# Editing an antibody Fv against 40S ribosomal protein S12

The target was 40S ribosomal protein S12 from Endopterygota.

Target sequence: MSDVETDDAPAPTPAPAPVSGGPMDVNQALQEVLKKALIHDGVVHGLHEAAKALDKRQAVLCVLAENCDEPRYKQLVQALCAEHQIDLIKVDNNKKLGEWSGLCKIDSTGKARKVVGSSCVVIKDFGEESPALDVLKEYLKNNK

Starting Fv, numbered sequentially along each chain: VH: QVQLQESGPGLVKPSQTLSLTCSFSGFSLSTAFDGVGWIRQPSGKGLEWLAYINGADDKDYNPSLKSRLTISKDTSKNQVSLKITSVTAADTAVYFCAREVVLQYAYWGQGTLVTVSS VL: DIQMTQSTSSLSASVGDRVTITCRASQRINRFLAWYQQKPGKAVKLLIYYADLLHSGVPSRFSGSGSGTDYTLTISSLQQEDFATYFCQQSYSGAVTFGQGTKLEIK

The two are predicted to dock like this:
Amino acid sequence: MSDVETDDAPAPTPAPAPVSGGPMDVNQALQEVLKKALIHDGVVHGLHEAAKALDKRQAVLCVLAENCDEPRYKQLVQALCAEHQIDLIKVDNNKKLGEWSGLCKIDSTGKARKVVGSSCVVIKDFGEESPALDVLKEYLKNNK
Amino acid sequence: QVQLQESGPGLVKPSQTLSLTCSFSGFSLSTAFDGVGWIRQPSGKGLEWLAYINGADDKDYNPSLKSRLTISKDTSKNQVSLKITSVTAADTAVYFCAREVVLQYAYWGQGTLVTVSS
Amino acid sequence: DIQMTQSTSSLSASVGDRVTITCRASQRINRFLAWYQQKPGKAVKLLIYYADLLHSGVPSRFSGSGSGTDYTLTISSLQQEDFATYFCQQSYSGAVTFGQGTKLEIK
């Protein structure tokens, strides 16, 4: 892991209700997309490995945590995405991004434990198509 | 293809203002993460960063020279200009402009020599 | 300002040699370190950025490494065209600053 923080906290706290609500909000769609990409071995973790994937134009989506404590790294990722026209989604918390992208252990109750934060996650391959991916693609199309 | 070319006066007398122009092609200054900077190199010496401007009109200057430097752009002409006031012999150098990409100066011009001499 | 120090000003080597050039920052720069090649009469070329990412079109014999304050450029098998001066540069904080340069002379 190239991320700067490890957290032994229990399972993530429930997110507040989304303002726009709906059958599947963007955060739920992103979680499902990350899950399917992870199963397909299409997810890259870590600051250095993410930068490599962006540089080589291997990414179809970049997810960046706003609470990254390295402002220059955030600028690098944004610049790489702009240069190579890679879609970028920002999330507010690196611990949640780590959990959603598989940097954790799953206990017998299905809760995530030993979550490791990730400031940047890159998807190289979405894997299987899904309703969640359709939601996410529509969001990206409308919010560019 | 990204290309940059510096133009300048060649010879400038002490106390005058040195004006340099960078003409470029193959890109535009469109975002805060795209920019052009100026770097100089006195004969037989290292590189000294002077100034930077990006597509959002953010500007940054070498603090040791800031009072004498002005950087500007003309996006319709694909040009960036640098002025250096009150020049002395210490300002004799090869002057480069370079495109900043991914926070680094990825593409450089060939450089233009400016000599400050009476 | 962050000072960049290249302790070796000149280095001689033969074609085929493995060459290492070092650079040290006066404070941690978190991999925001680039390497440039300068030949007389030629445009400066970016070789490596973010400590070890190879710029487009740069031969794979060039590689970078390091973290924190200590960084290196390695040429795995020196070629005739690699005669040049090499500069490191930090872009982490404050004014952009360059190392003093290391001139690579081919025997």
């Amino acid at each position: 892991m190239s991320d700067v923080e490890t957290d032994d906290a229990p399972a993530p706290t429930p997110a507040p209700a989304p303002v726009s609500g709906g059958p599947m909000d963007v955060n739920q769609a992103l979680q499902e997309v990350l899950k399917k990409a992870l199963i397909h071995d299409g997810v890259v973790h870590g600051l250095h490995e993410a930068a490599k994937a962006l540089d080589k134009r291997q990414a179809v989506l970049c997810v960046l945590a706003e609470n990254c404590d390295e402002p220059r790294y955030k600028q690098l990722v944004q610049a790489l995405c702009a240069e190579h026209q890679i879609d970028l989604i920002k999330v507010d918390n690196n611990k949640k991004l780590g959990e959603w992208s598989g940097l954790c252990k799953i206990d017998s109750t299905g809760k995530a434990r030993k979550v490791v934060g990730s400031s940047c996650v890159v998807i190289k391959d979405f894997g299987e198509e899904s309703p969640a991916l359709d939601v996410l693609k529509e969001y990206l199309k409308n919010n560019k | 293809q990204v290309q940059l070319q510096e133009s300048g006066p060649g010879l400038v007398k002490p106390s005058q203002t040195l004006s340099l122009t960078c003409s470029f092609s193959g890109f535009s200054l469109s975002t805060a993460f795209d920019g052009v900077g100026w770097i100089r190199q006195p004969s037989g010496k290292g590189l000294e960063w002077l100034a930077y401007i990006n597509g959002a009109d953010d500007k940054d200057y070498n603090p040791s020279l800031k009072s004498r430097l002005t950087i500007s752009k003309d996006t319709s002409k694909n040009q960036v200009s640098l002025k250096i006031t009150s020049v002395t012999a210490a300002d004799t150098a090869v002057y480069f402009c370079a495109r900043e990409v991914v926070l680094q100066y990825a593409y450089w011009g060939q450089g233009t020599l400016v000599t400050v001499s009476s | 300002d962050i000072q960049m120090t290249q302790s070796t000003s000149s280095l001689s080597a033969s074609v085929g040699d493995r060459v290492t050039i070092t650079c040290r920052a006066s404070q941690r720069i978190n991999r925001f370190l680039a390497w440039y090649q300068q030949k007389p009469g030629k445009a400066v070329k970016l070789l490596i950025y973010y400590a070890d990412l190879l710029h487009s079109g740069v031969p794979s014999r060039f590689s970078g490494s390091g973290s924190g304050t200590d960084y290196t450029l390695t040429i795995s098998s020196l070629q005739q065209e690699d005669f040049a001066t090499y500069f490191c540069q930090q872009s982490y904080s404050g004014a952009v600053t360059f190392g003093q340069g290391t001139k690579l002379e081919i025997k």

Every structure and binding outcome described here was computed, and none was measured.

## 1. Heavy-chain F33S

The first edit, heavy-chain F33S in CDR-H1, was predicted to be damaging relative to the starting design. Phe33 had rested against Gln78 and Ala79 on a target helix. The serine variant could not be placed on the target with confidence, so its contacts were uncertain, but a small hydroxyl side chain would be unlikely to cover the surface that the ring had. The starting design remained the reference.

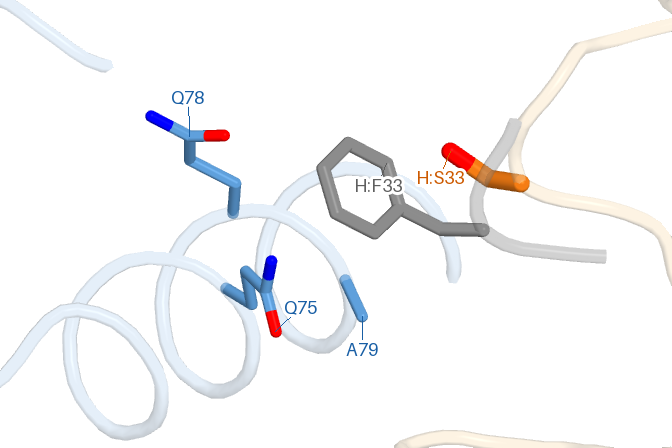
Heavy-chain F33S is overlaid on the reference pose near target Gln75, Gln78 and Ala79, with the old side chain in gray, the new one in orange and target residues in blue. Throughout, dashed lines are the polar contacts of just the one model drawn; the text counts only contacts that most of the models share.

## 2. Light-chain N30K

Light-chain N30K, in CDR-L1, scored above the reference. The asparagine had only grazed Glu70, which lay in a target loop, whereas the lysine lay against that glutamate and formed a salt bridge with it. Greater reach and a complementary charge probably turned a marginal contact into a useful one. This variant became the reference.

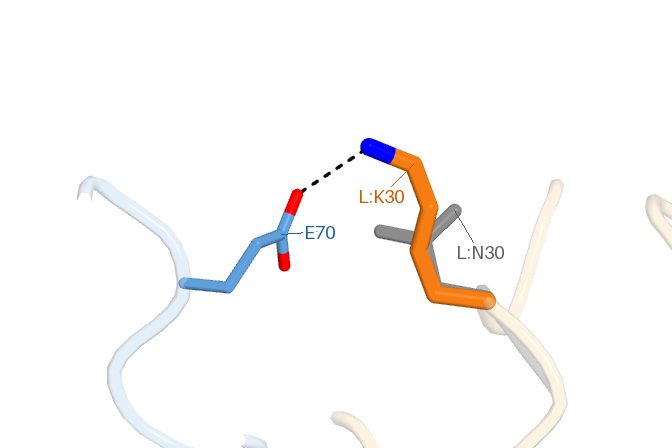
Light-chain N30K is shown beside target Glu70.

## 3. Light-chain R31Q

At the next position in CDR-L1, light-chain R31Q was predicted to be strongly deleterious. Arg31 had both hydrogen-bonded to target His48 and packed against it, while glutamine made only glancing contact. Glutamine can form hydrogen bonds too, so the loss suggested that this site needed the length or the broad, flat guanidinium group of arginine. Arg31 was kept.

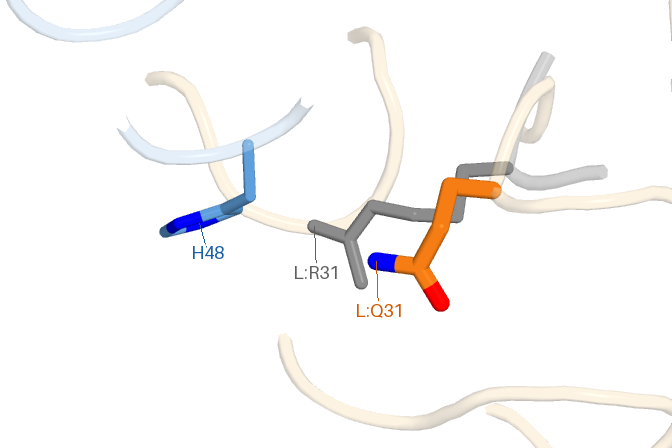
Light-chain R31Q is shown with target His48.

## 4. Heavy-chain F33L

The variant carrying heavy-chain F33L scored below the reference. In the reference model, Phe33 covered target Gln78, Ala79 and Ala82, and leucine merely brushed all three. Heavy-chain Val101 also lost its contact with target Glu83. Hydrophobicity alone therefore seemed insufficient here, perhaps because a shorter, branched side chain could not reach across the helix surface as the ring did. The edit was dropped.

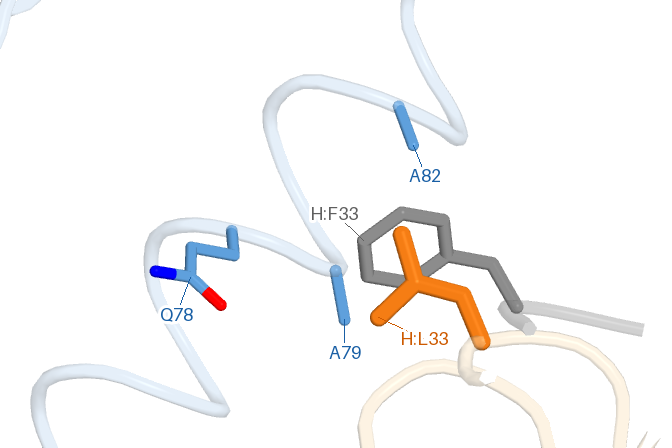
Heavy-chain F33L is drawn against target Gln78, Ala79 and Ala82.

## 5. Heavy-chain F33L and light-chain F32N

Combining heavy-chain F33L with light-chain F32N was predicted to be severely damaging. The two rings had served different patches of the target, with heavy-chain Phe33 on Gln78, Ala79 and Ala82, and light-chain Phe32, in CDR-L1, among Arg72, Tyr73 and Leu76. No reliable pose emerged for the variant, so the new contacts could not be read.

F33L alone had cost less against the same reference, which pointed to an added penalty from F32N. A small polar amide would be a poor substitute for a ring nestled against tyrosine and leucine, although F32N was not tested by itself. Neither edit was carried forward.

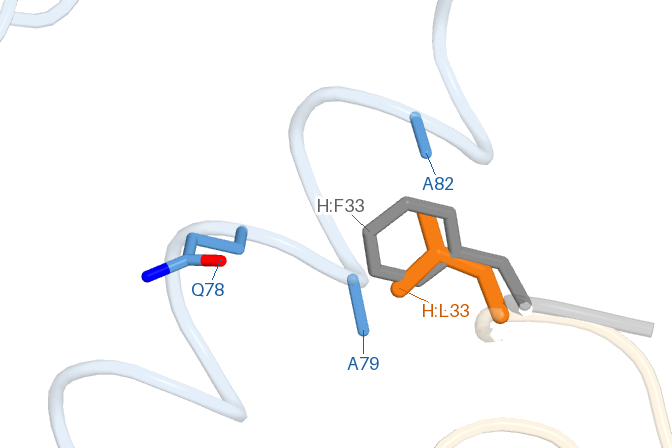
Heavy-chain F33L from the double variant is laid onto the reference pose beside target Gln78, Ala79 and Ala82.

## 6. Light-chain L53F

In CDR-L2, light-chain L53F was predicted to be beneficial. Leucine had contacted target Ala51, Lys52 and Asp55, and phenylalanine kept all three while extending to His48. Two contacts disappeared nearby: light-chain Tyr49 with target Leu80, and light-chain Tyr50 with target Ala51. The ring's wider coverage of this helix apparently outweighed those losses. The new reference carried both N30K and L53F.

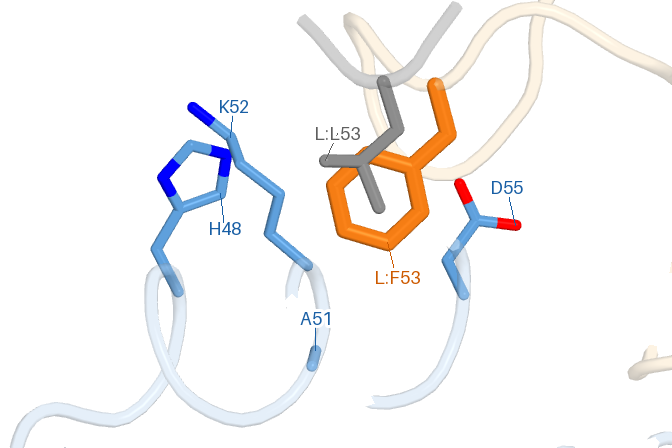
Light-chain L53F is shown with target His48, Ala51, Lys52 and Asp55.

## 7. Light-chain F53L and Y92N

Light-chain F53L together with light-chain Y92N scored far below the reference. Restoring leucine at position 53 gave up the contact with target His48, though light-chain Tyr50 picked up target Ala51 and Tyr73. In CDR-L3, Tyr92 had leaned on target Arg72, which the asparagine scarcely reached. Heavy-chain Val102 also lost contact with target Glu83.

Undoing the previous gain presumably explained part of the decline. Its size suggested that removing the tyrosine hurt as well, since an aromatic ring offers an arginine much more surface than an amide does. The reference kept Phe53 and Tyr92.

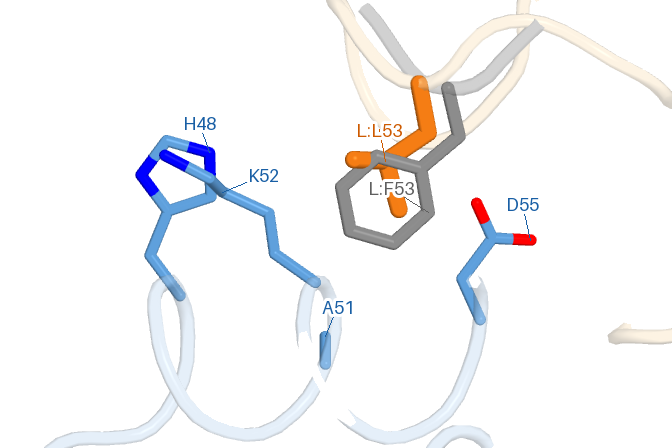
Light-chain F53L appears alongside target His48, Ala51, Lys52 and Asp55.

## 8. Heavy-chain V101I and light-chain G94K

The pairing of heavy-chain V101I and light-chain G94K was predicted to be advantageous. In CDR-H3, isoleucine sat against target Glu83 just as valine had. In CDR-L3, Gly94 had made no consistent contact with the target, and the lysine only skimmed target Arg72.

These contacts did not explain the gain. A little more nonpolar bulk or a less flexible CDR-L3 might have helped, but neither edit was tested alone, so neither could take the credit. Both passed into the new reference.

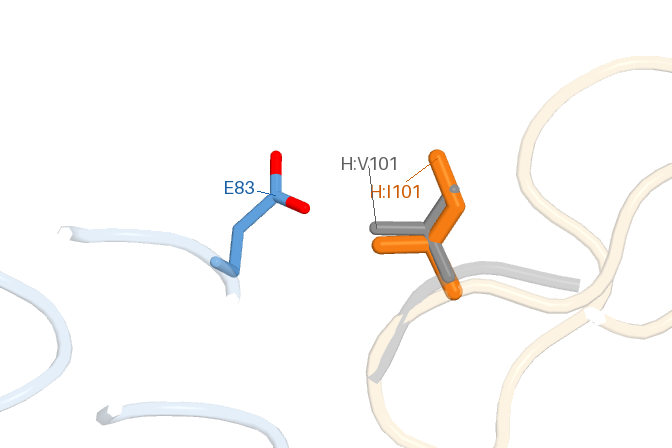
Heavy-chain V101I is shown next to target Glu83.

## 9. Light-chain Y49R

A framework edit, light-chain Y49R, was predicted to be deleterious. Tyr49 had hydrogen-bonded to target Asp55, and arginine formed salt bridges with both Asp55 and Glu83. Meanwhile, heavy-chain Leu103 came away from target Gln75. Charged groups pay a price for leaving water, and the new ion pairs may not have repaid that cost along with the lost packing. Tyr49 stayed in the reference.

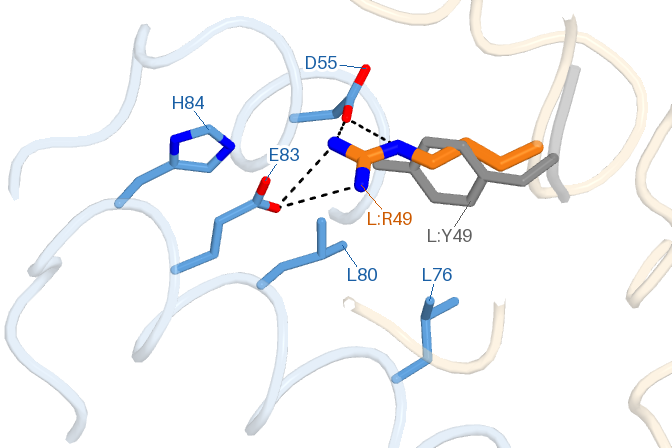
Light-chain Y49R is drawn among target Asp55, Leu76, Leu80, Glu83 and His84.

## 10. Heavy-chain V102A and light-chain S91D

With heavy-chain V102A and light-chain S91D, the design scored far below the reference. Val102 in CDR-H3 had spanned target Ala79, Leu80 and Glu83, but alanine retained only Leu80. In CDR-L3, position 91 kept its backbone hydrogen bond to target Arg72, and the aspartate gained no salt bridge.

Reduced packing was the visible change, although a carboxylate without a charged partner could also have been costly. The two effects could not be separated, and both edits were discarded.

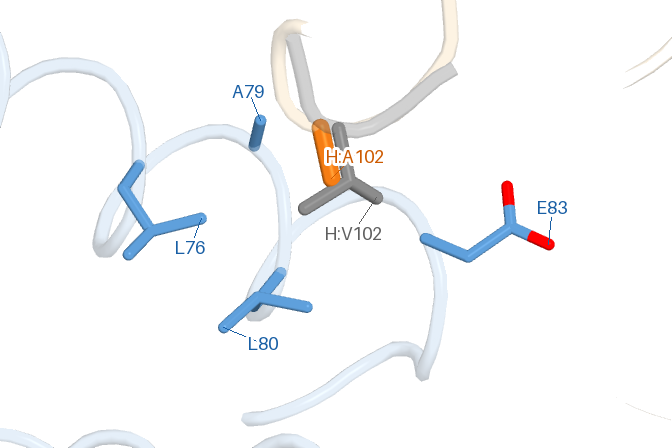
Heavy-chain V102A is shown with target Leu76, Ala79, Leu80 and Glu83.

## 11. Heavy-chain L103Y

Heavy-chain L103Y, also in CDR-H3, was predicted to be highly damaging. Leucine had fitted against target Gln75 and Leu76, while tyrosine left both for Arg72. The disturbance spread: heavy-chain Ile101 and Val102 each lost contact with target Glu83, and light-chain Tyr92 lost its hydrogen bond to target Glu70. The ring was probably too large for the space the leucine had filled, and shifted the neighbouring loops. The reference was unchanged.

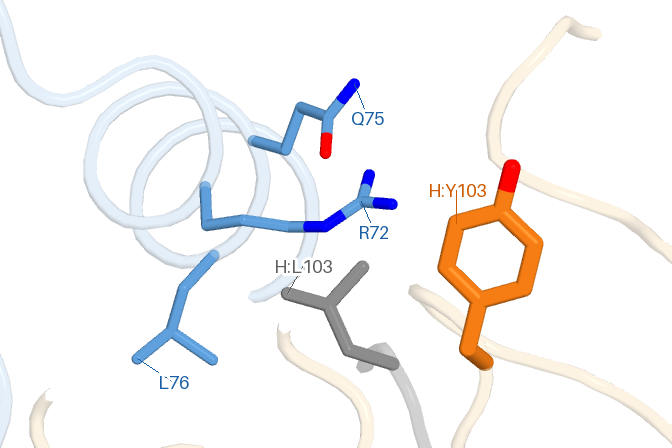
Heavy-chain L103Y is drawn near target Arg72, Gln75 and Leu76.

## 12. Heavy-chain V102K

The prediction for heavy-chain V102K was neutral. Lysine preserved the valine's contacts with target Ala79, Leu80 and Glu83, presumably through its aliphatic stem, and added a salt bridge to Glu83. In exchange, heavy-chain Ile101 no longer met Glu83, and heavy-chain Leu103 no longer met target Gln75. The gain and the losses appeared to cancel, and the reference retained valine.

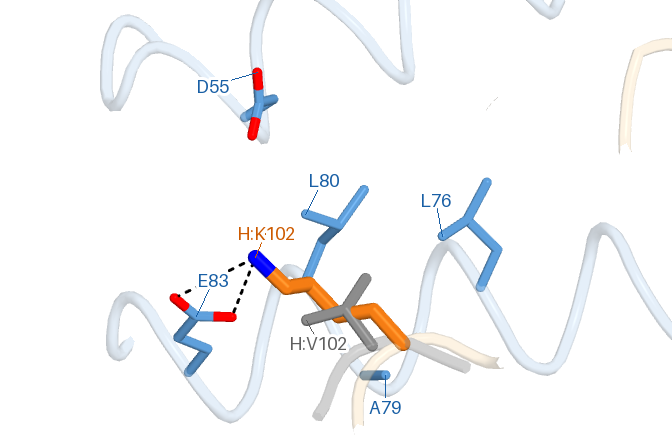
Heavy-chain V102K is shown among target Asp55, Leu76, Ala79, Leu80 and Glu83.

## 13. Heavy-chain F33R and light-chain Y50M

Heavy-chain F33R with light-chain Y50M was predicted to be tolerated, scoring about level with the reference. Arginine held on to target Ala82 but gave up Gln78 and Ala79. In CDR-L2, Tyr50 had lain against target His48 and Leu76, whereas methionine packed against Tyr73 and Leu76 and made a backbone hydrogen bond with His48.

Other light-chain contacts shifted too. Lys30 traded its packing against target Glu70 for a backbone hydrogen bond with Tyr73, Tyr49 settled against target Asp55, and Asp52 gained a salt bridge to target Lys52. These gains may have offset the smaller footprint of CDR-H1, but the effect of each edit alone remained unknown. Neither was adopted.

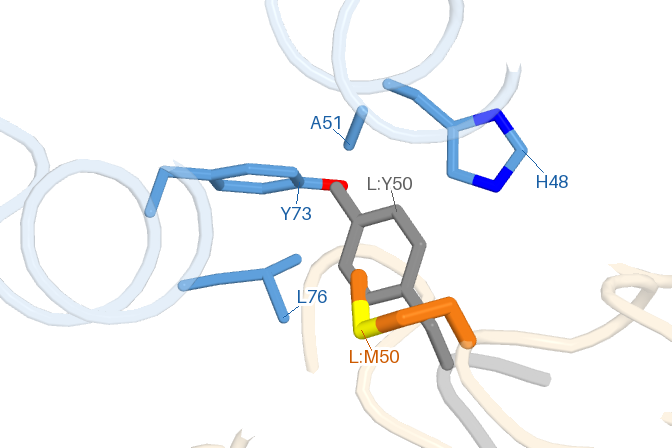
Light-chain Y50M appears with target His48, Ala51, Tyr73 and Leu76.

## 14. Light-chain D52G

Light-chain D52G, in CDR-L2, scored far below the reference. Asp52 had hydrogen-bonded to target His48, and glycine made no lasting contact with the target. Further away, heavy-chain Val102 lost target Ala79. The missing hydrogen bond was the likeliest cause, possibly compounded by a looser loop. Asp52 was retained.

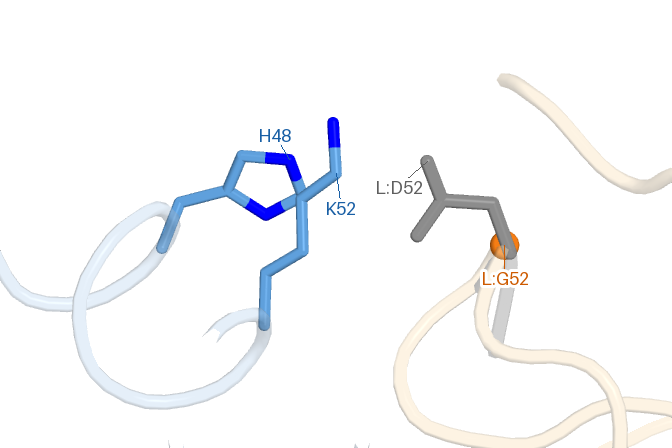
Light-chain D52G is shown beside target His48 and Lys52.

## The final design and what the target favored

Variant 8 was the best design overall and scored far above the start, with a confidently predicted interface. It carried heavy-chain V101I and light-chain N30K, L53F and G94K.

Final sequence: VH: QVQLQESGPGLVKPSQTLSLTCSFSGFSLSTAFDGVGWIRQPSGKGLEWLAYINGADDKDYNPSLKSRLTISKDTSKNQVSLKITSVTAADTAVYFCAREIVLQYAYWGQGTLVTVSS VL: DIQMTQSTSSLSASVGDRVTITCRASQRIKRFLAWYQQKPGKAVKLLIYYADFLHSGVPSRFSGSGSGTDYTLTISSLQQEDFATYFCQQSYSKAVTFGQGTKLEIK

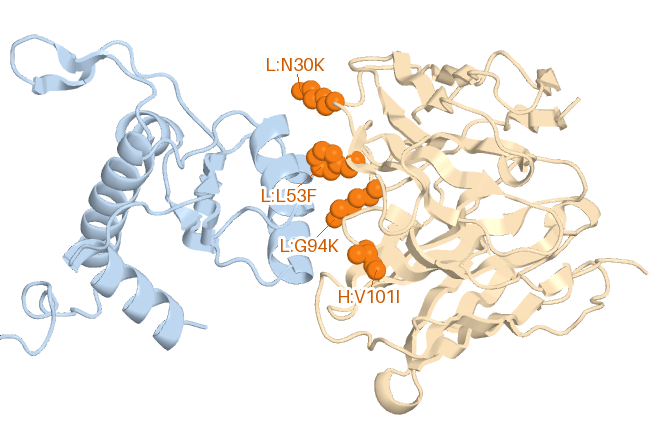
The whole final complex is shown with the target in pale blue, the binder in pale orange and the side chains that differ from the start as orange spheres.

Around target His48, the predictions favored hydrogen-bonding partners at light-chain Arg31 and Asp52, an aromatic ring at light-chain 53 reaching along the helix to Asp55, and tyrosine over arginine at light-chain 49. Target Glu70 was better matched by a long, positive side chain at light-chain 30. Near target Arg72, rings at light-chain 32 and 92 appeared preferable to asparagine, though that evidence came from paired edits.

Along the target helix from Gln75 to Glu83, the predictions favored closely fitted nonpolar side chains from the heavy chain: phenylalanine over serine or leucine at 33, valine or a side chain preserving its packing at 102, and leucine at 103. Heavy-chain Ile101 and light-chain Lys94 were supported only as a pair.

The models argued against weakening the hydrogen bonds to target His48, shrinking well-packed side chains, and putting a bulky tyrosine at heavy-chain 103. An added salt bridge was predicted to help where it left the surrounding contacts intact, and brought no net gain where packing was lost elsewhere.